User: The target is a helix-turn-helix transcriptional regulator from Paenibacillus.

Target sequence: MLSLLVESGPETPTLQRESRAEIYVEQVIDFIEMNFSQKITIEDIAHLIGLNRSYLCSLFKQQMNISIQDYLIRYRMDMAAKMLGSTDLSIGDIARSVGYADPLLFSKMFKKVKGASPKHYRSATALT

Starting nanobody, numbered sequentially: EVQLVESGGGLVQAGGSLRLSCVASGINYRFYYAAWYRQPPGNERDWVATIGIPLTEYADSVKGRFTVSRDNAKNTLYLQMNSLEPEDTATYYCWDENRKIWGQGTLVTVSS

In silico complex, binder last:
């Protein structure tokens, strides 16, 4: 039975690679969720997972259509947006809480990602 | 070869409620960033809501009336629609932003 021999022979590369790729993507995202408030380098993530940095970057981009770095930025801005809507923390405190030492850089990036300054975003989400 | 299948659409009177579901096929599927869009008859698709990992956002026109949620154990996104208005009549689509796949759509008709 050729199909049974194929199952015991060389792997079906596309299906197994996609399944393994999803696992690695989940590991990157889980690491970001646990560590987003701290300095993160792609090298640190690759080392922890046990993968070559270039391979991890390619695999993540292929699966997620966004780079690891851009995903981290989006995650941080989404966490900041959540804090803006649910706390009275200052913009500077929120910036530091999501891993930005420079509140001006944070505000610029927040506006780029969320479409409004942190102050304006907070005002808009507090209405009702 | 992941497929998204919406359900829960139908005819409802103004003021009523519906819950839409979007089920993803596949074992160990996880939604990361996903959205609901709607296409009113004769119009383009409009963004309704986005659910990401830490944050959910809504279009102004549905804020307070619609709630999006996710059940990863069932590979399902939900859109709870309350206080429906005739202007909410549309085909509703789910969108997996990361995998860039659309569902087939489910029609919601809100009569006055």
């Amino acid at each position: 039975m050729l199909s049974l021999l194929v199952e015991s022979g060389p792997e079906t590369p596309t299906l197994q690679r996609e399944s393994r790729a999803e696992i690695y993507v989940e590991q990157v995202i889980d690491f970001i969720e646990m560590n987003f408030s701290q300095k993160i380098t792609i090298e640190d993530i690759a080392h922890l997972i046990g993968l070559n940095r270039s391979y991890l970057c390619s695999l993540f981009k292929q699966q997620m259509n966004i780079s690891i770095q851009d995903y981290l930025i989006r995650y941080r801005m989404d966490m900041a947006a959540k804090m803006l809507g649910s706390t009275d923390l200052s913009i500077g405190d929120i910036a530091r809480s999501v891993g930005y030492a420079d509140p001006l850089l944070f505000s610029k990036m927040f506006k780029k990602v969320k479409g409004a300054s942190p102050k304006h975003y907070r005002s808009a989400t507090a209405l009702t | 070869e992941v497929q998204l299948v919406e359900s829960g659409g139908g005819l409802v009177q103004a003021g009523g409620s519906l819950r839409l579901s979007c089920v993803a096929s596949g074992i160990n599927y996880r939604f990361y960033y996903a959205a609901w869009y709607r296409q009113p008859p004769g119009n383009e698709r409009d963004w309704v809501a986005t659910i990401g990992i830490p944050l959910t956002e809504y279009a102004d026109s549905v804020k307070g009336r619609f709630t999006v949620s996710r059940d990863n154990a069932k590979n399902t996104l939900y859109l709870q629609m309350n206080s429906l208005e005739p202007e909410d009549t549309a085909t509703y689509y789910c969108w997996d932003e990361n995998r860039k796949i659309w569902g087939q759509g489910t029609l919601v008709t809100v009569s006055s």

Model: All structures, and all verdicts on whether binding improves, worsens or holds, are computed rather than measured.

User: The binder's Y32, in CDR1, packs against target I29 and M64. What does Y32->H do?

Model: Predicted affinity falls, and the starting design remains the current lead. The mutant has no reliable pose. Histidine is smaller and more polar, so it probably covers these two hydrophobic side chains less well.

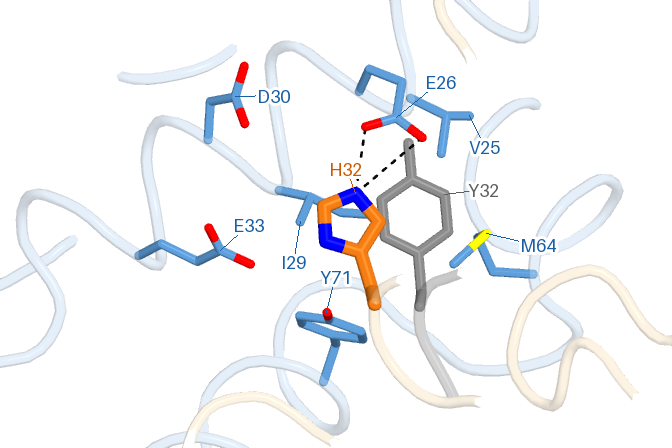
Y32->H near target I29, M64 and Y71, with the old side chain gray, the new one orange and target residues blue. Only one of the repeated predictions is pictured each time, with dashes for its possible hydrogen bonds; the text goes by what most predictions agree on, which may be fewer bonds.

User: Its neighbor Y33 touches target Y71, R74 and D78, and hydrogen-bonds to D78. How about Y33->R?

Model: This lowers predicted affinity. Arginine forms a salt bridge with D78, but also brings positive charge close to target R74 and K114. That repulsion and the loss of ring packing likely outweigh the new bridge.

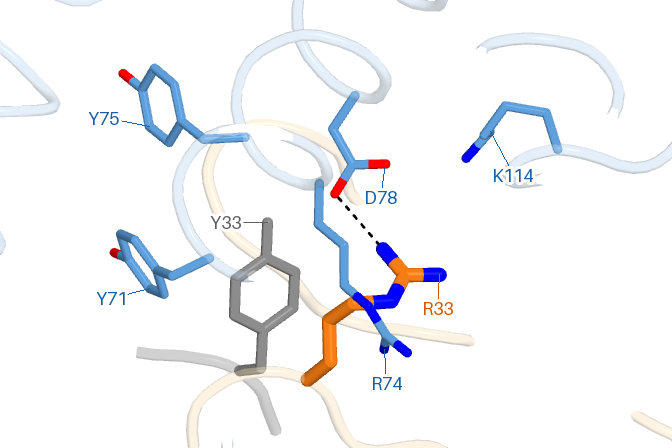
Y33->R with target Y71, R74, D78 and K114.

User: N28, also in CDR1, only grazes target E22. What happens with N28->Y?

Model: Predicted affinity is essentially unchanged, so the substitution is not kept. The tyrosine lies against target S19 and E22, and binder I27 reaches target L15, but these extra contacts appear to add little.

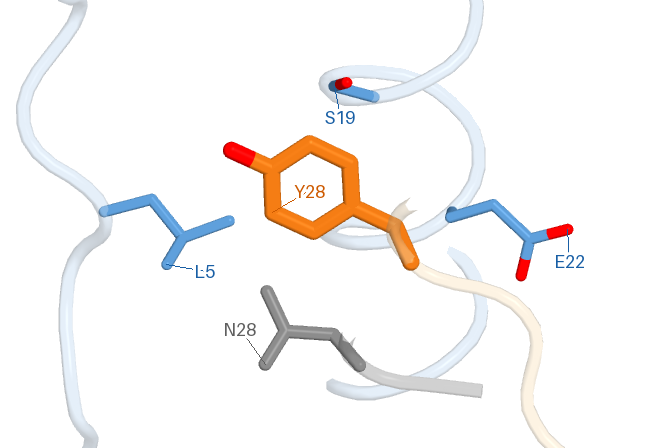
N28->Y with target L5, S19 and E22.

User: L55 in CDR2 rests on target D78 and K82, while E97 in CDR3 forms a salt bridge with target R74. What about L55->T/E97->D?

Model: Predicted affinity falls sharply, and no binding mode is modelled with confidence. Threonine offers less nonpolar surface and aspartate has a shorter reach, but the pair cannot show which matters.

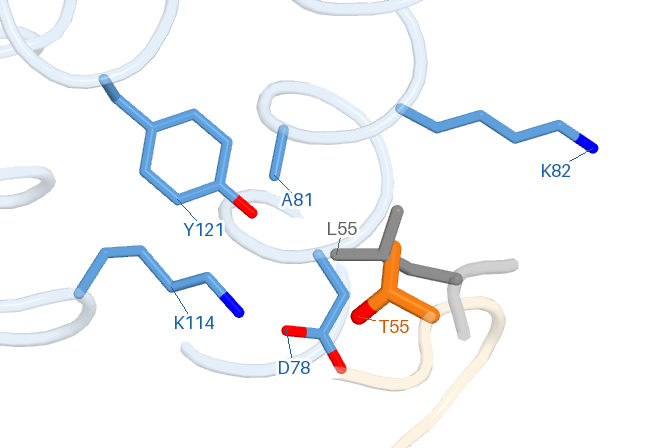
L55->T with target D78, A81 and K82.

User: Back at Y33, which sits against target Y71, R74 and D78, what does Y33->D give?

Model: A large fall in predicted affinity, with no dependable pose. Aspartate might seem a partner for R74, but it removes the ring and would put a negative charge beside D78.

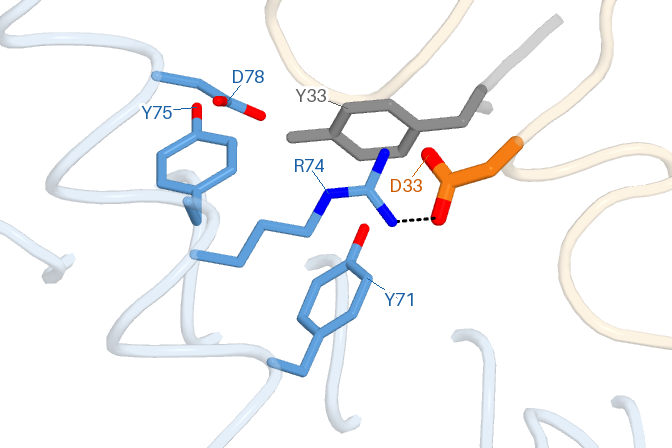
Y33->D with target Y71, R74, Y75 and D78.

User: And L55->S alone, replacing the leucine that lies on target D78 and K82?

Model: Predicted affinity drops steeply, and the binder's placement becomes uncertain. Although both target residues are charged, their side chains have carbon stems that leucine can cover. Small, polar serine probably cannot.

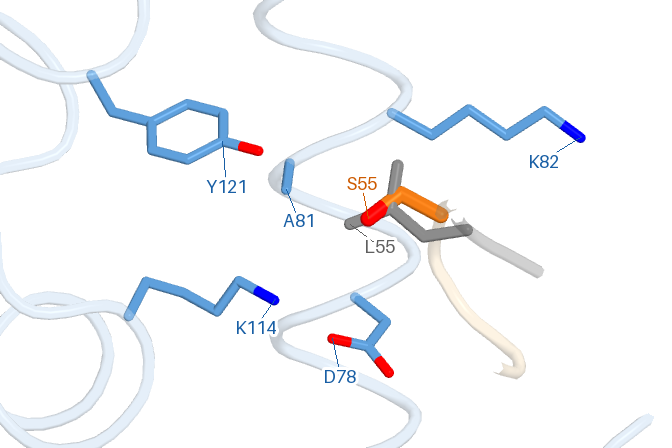
L55->S, overlaid on the current lead's pose, with target D78, A81 and K82.

User: Y33->F keeps the ring that meets target Y71 and R74, but removes the hydroxyl near D78. How does it fare?

Model: The predicted loss of affinity is large, and no convincing complex emerges. Since only the hydroxyl is missing, its hydrogen bonding seems important in this charged patch.

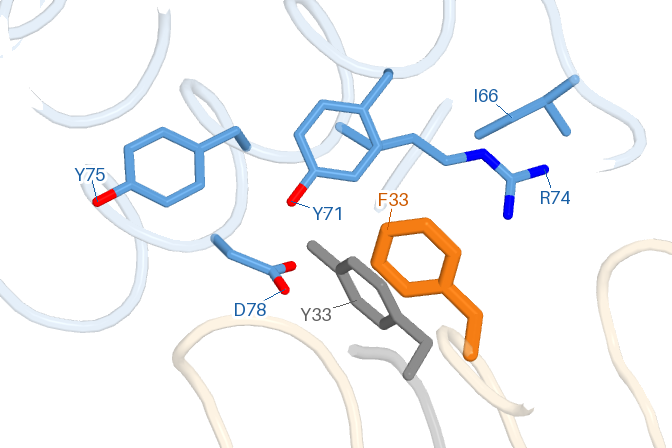
Y33->F with target Y71, R74, Y75 and D78.

User: N98 in CDR3 touches target M64 and makes a backbone hydrogen bond with target N65. What does N98->S do?

Model: Predicted affinity falls a long way, leaving the pose unresolved. A backbone bond is possible with either residue, so the likelier cause is that serine is too short to pack against M64.

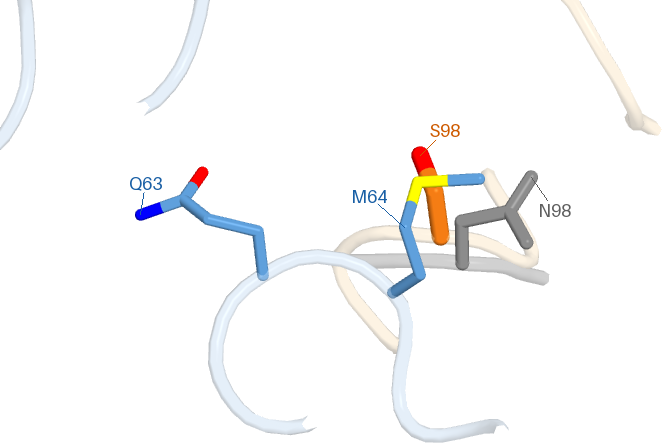
N98->S, overlaid on the current lead's pose, with target Q63 and M64.

User: What about Y32->I/L55->Y? Y32 covers target I29 and M64, and L55 meets target D78 and K82.

Model: Here predicted affinity falls heavily, with no trustworthy pose. Isoleucine may lack the breadth of the ring at 32, and tyrosine may be too bulky at 55. Either or both could be responsible.

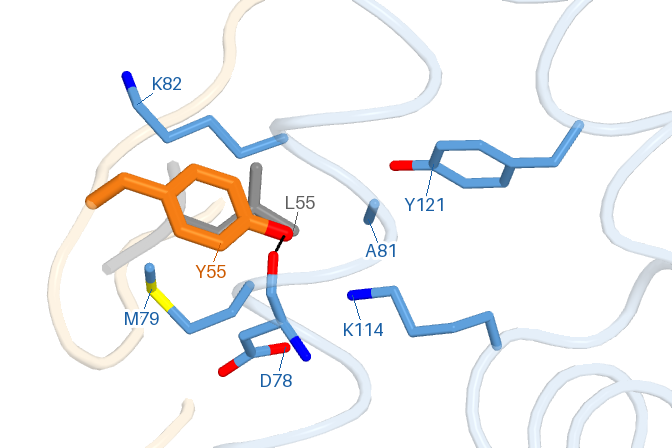
L55->Y with target D78, A81, K82 and Y121.

User: N98 contacts target M64 and N65, and its CDR3 neighbor K100 just brushes N65. How does N98->V/K100->F turn out?

Model: Much lower predicted affinity, and the model cannot settle on a complex. Valine branches close to the backbone and may not reach far enough over M64, though its effect cannot be separated from that of phenylalanine replacing the lysine.

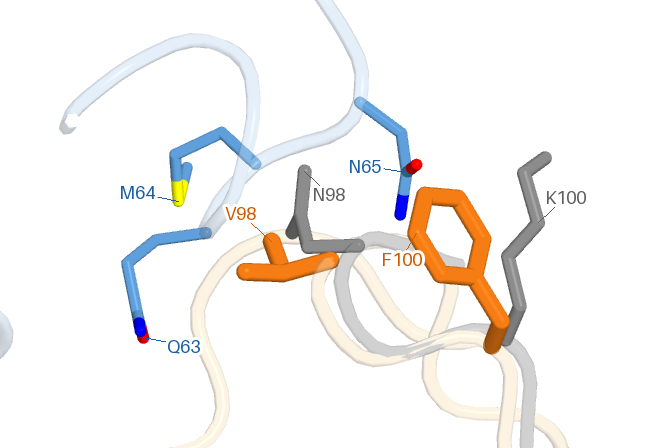
N98->V/K100->F, overlaid on the current lead's pose, with target Q63, M64 and N65.

User: And N28->H/N98->L? N28 has little contact beyond a touch on target E22, while N98 lies by target M64 and N65.

Model: Predicted affinity rises sharply, and this mutant becomes the current lead. H28 packs against target E22 and I23 and hydrogen-bonds to target E26. L98 keeps the M64 contact and the backbone bond to N65, and extends to target Y71. A longer nonpolar side chain plausibly suits the surface between M64 and Y71, but both substitutions add contacts, so neither can take sole credit.

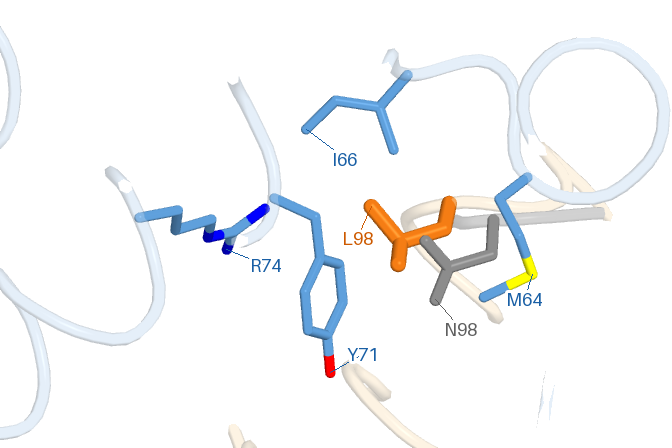
N98->L with target M64, I66, Y71 and R74.

User: In this lead, Y33 contacts target Y71, R74 and D78, and I53 in CDR2 rests on target E33 and Y75. L98 covers target M64 and Y71, and K100 skims target N65. What does Y33->T/I53->F/L98->V/K100->R do?

Model: It sends predicted affinity far down, with no credible pose, so the current lead stays. Losing Y33 is a reasonable suspect given the single substitutions there, but the other changes may contribute.

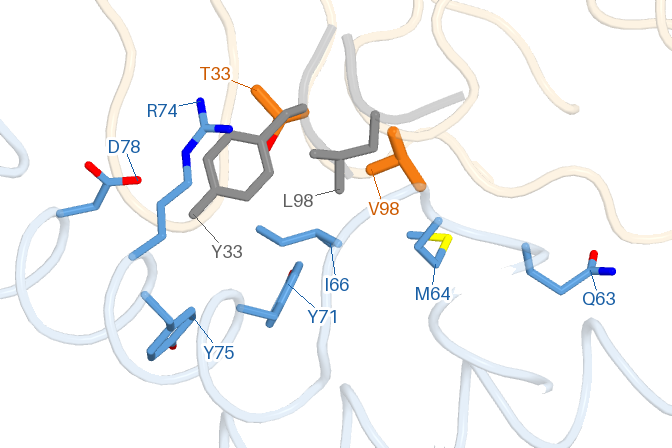
L98->V and Y33->T, overlaid on the current lead's pose, with target M64, Y71, R74 and D78.

User: What about L98->F by itself, where leucine packs on target M64 and Y71?

Model: Predicted affinity holds about level, and the current lead keeps its leucine. Phenylalanine preserves those contacts and the backbone bond to target N65, and adds target I66. Binder Y33 and L55 also pack against target D78. The site seems to accept either large hydrophobic residue, and more contacts bring no clear benefit.

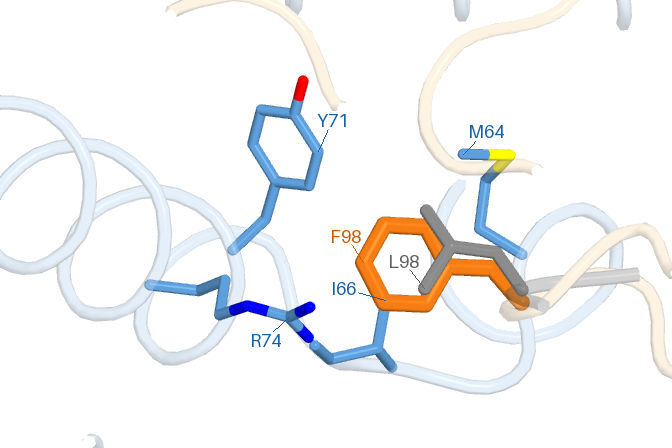
L98->F with target M64, I66, Y71 and R74.

User: How about P54->V/E97->D/L98->F/R99->K? P54 in CDR2 sits on target Y75, D78 and M79. In CDR3, E97 pairs with target R74, L98 covers target M64 and Y71, and R99 touches M64 and forms a salt bridge with target E22.

Model: Predicted affinity rises, and all four carry forward into the current lead. V54 keeps proline's packing and adds a backbone hydrogen bond to D78, plausibly because valine has the amide hydrogen that proline lacks. D97 retains the R74 salt bridge, F98 also reaches target I66 and R74, and K99 trades arginine's contacts for a hydrogen bond to the backbone of target Q63.

Elsewhere, binder H28 and Y33 gain hydrogen bonds to target E22 and K114 respectively, and I53 reaches target Y71. H28 leaves target I23, and binder R30 loses target E26 and D30. L98->F was neutral alone, so the gain probably involves the other substitutions, though none is isolated.

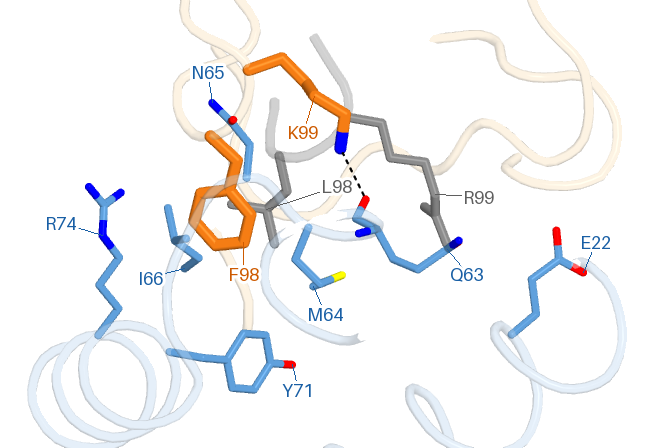
L98->F and R99->K with target E22, Q63, M64, I66 and Y71.

User: G52 in CDR2 makes only glancing contact with target D78. What does G52->D do?

Model: Predicted affinity plunges, and the pose is no longer reliable. Aspartate probably crowds the loop while placing negative charge near D78. A residue with little contact is not necessarily free to change.

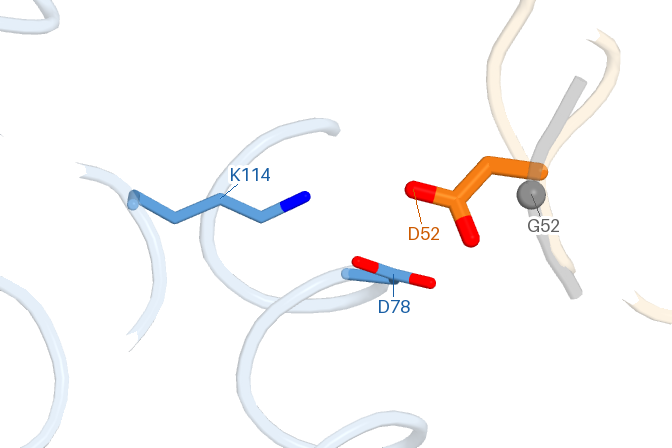
G52->D with target D78 and K114.

User: I53 now packs against target Y71, R74 and Y75, with a backbone hydrogen bond to target D78. And I53->N?

Model: The fall in predicted affinity is large. The binder shifts, with N53 hydrogen-bonding to Y71 and touching Y75, and V54 reaching target K82. V54 loses its backbone bond to D78, while Y33 and E57 both lose target K114. Isoleucine's nonpolar fit against the tyrosines likely holds CDR2 in place for those interactions.

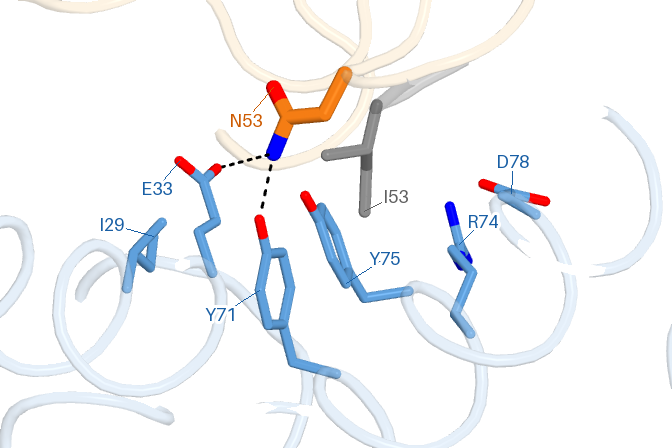
I53->N with target Y71, R74, Y75 and D78.

User: E57 in CDR2 forms a salt bridge with target K114 and a hydrogen bond with target Y121, and D97 pairs with target R74. What comes of E57->V/D97->Y?

Model: Predicted affinity falls markedly. Neither new residue keeps a stable contact with the target, and binder Y33 loses its hydrogen bond to target D78, although H28 picks up target E18. Removing both acidic partners from a pair of basic residues is the likely cause, but their separate costs are unknown.

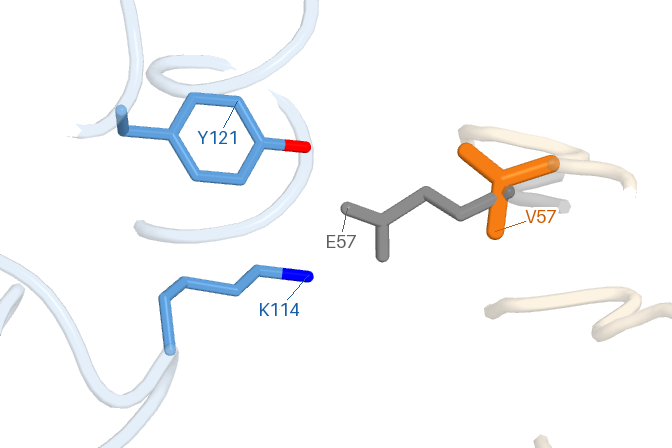
E57->V with target K114 and Y121.

User: L55 lies against target D78, A81 and K82 in the current lead. What about L55->V?

Model: Predicted affinity rises, making this the current lead. V55 keeps all that packing and adds a backbone hydrogen bond to D78. Binder V54 also reaches K82, while H28 gives up its hydrogen bond to target E22. Unlike serine or threonine, valine is shorter without being polar, which may let the loop settle closer while still covering the surface.

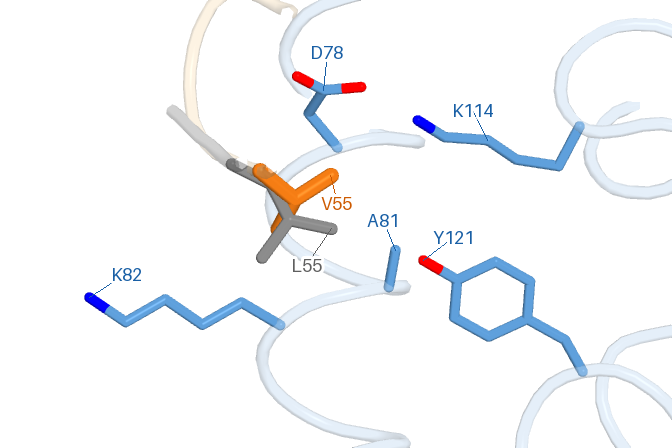
L55->V with target D78, A81 and K82.

User: V54 and V55 cover the target's stretch from Y75 to K82, each with a backbone bond to D78. F98 contacts target M64, N65, I66, Y71 and R74, and K99 bonds to target Q63. What does V54->P/V55->L/F98->N/K99->R do?

Model: Restoring these starting residues lowers predicted affinity greatly, so the current lead stands. Positions 54 and 55 lose their backbone bonds to D78, N98 packs only on M64, and R99 scarcely reaches Q63. Binder Y33 loses target K114, and I53 trades Y71 and R74 for target E33. Regained packing by binder R30 and Y33 does not appear to compensate. H28 and D97 remain, so they seem insufficient by themselves.

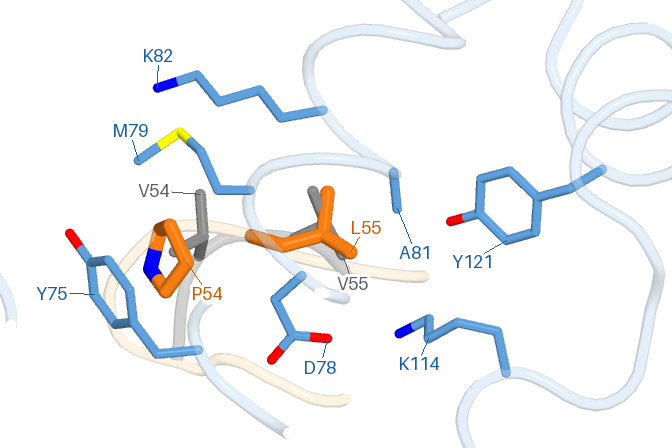
V55->L and V54->P with target Y75, D78, M79, A81 and K82.

User: Which design is best overall, and what does this target want from a binder?

Model: The best carries N28->H/P54->V/L55->V/E97->D/N98->F/R99->K. Its predicted affinity is far above the start's, and its interface is modelled with confidence.

Final sequence: EVQLVESGGGLVQAGGSLRLSCVASGIHYRFYYAAWYRQPPGNERDWVATIGIVVTEYADSVKGRFTVSRDNAKNTLYLQMNSLEPEDTATYYCWDDFKKIWGQGTLVTVSS

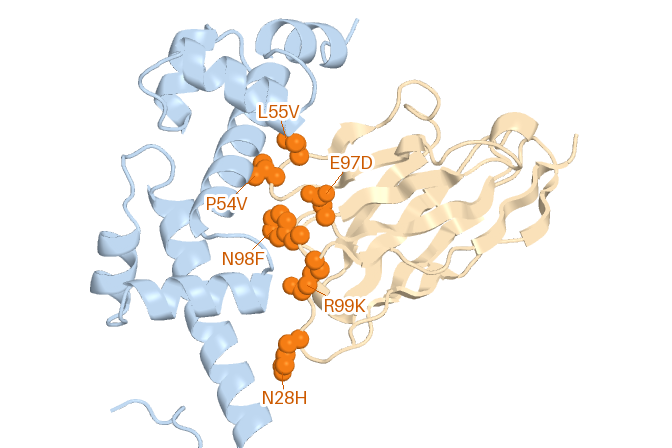
The whole final complex, with the target pale blue, the binder pale orange and side chains that differ from the start as orange spheres.

The predictions favor a compact, nonpolar CDR2 against the target helix running from Y71 to K82: isoleucine at binder position 53 and valines at 54 and 55, all making backbone hydrogen bonds with target D78, preceded by glycine at 52. At 98 they favor leucine or phenylalanine over target M64 and Y71, with the backbone bonded to N65.

Both CDR1 tyrosines are best kept, Y32 to cover target I29 and M64, and Y33 to supply a ring and a hydroxyl near target R74, D78 and K114. Acidic residues at 57 and 97 complement K114 and R74. H28 and K99 accompany the predicted gains, but their individual worth is unresolved.

The predictions argue against small polar residues at 53, 55 or 98, aspartate at 52, either charge at 33, and removing both salt bridges.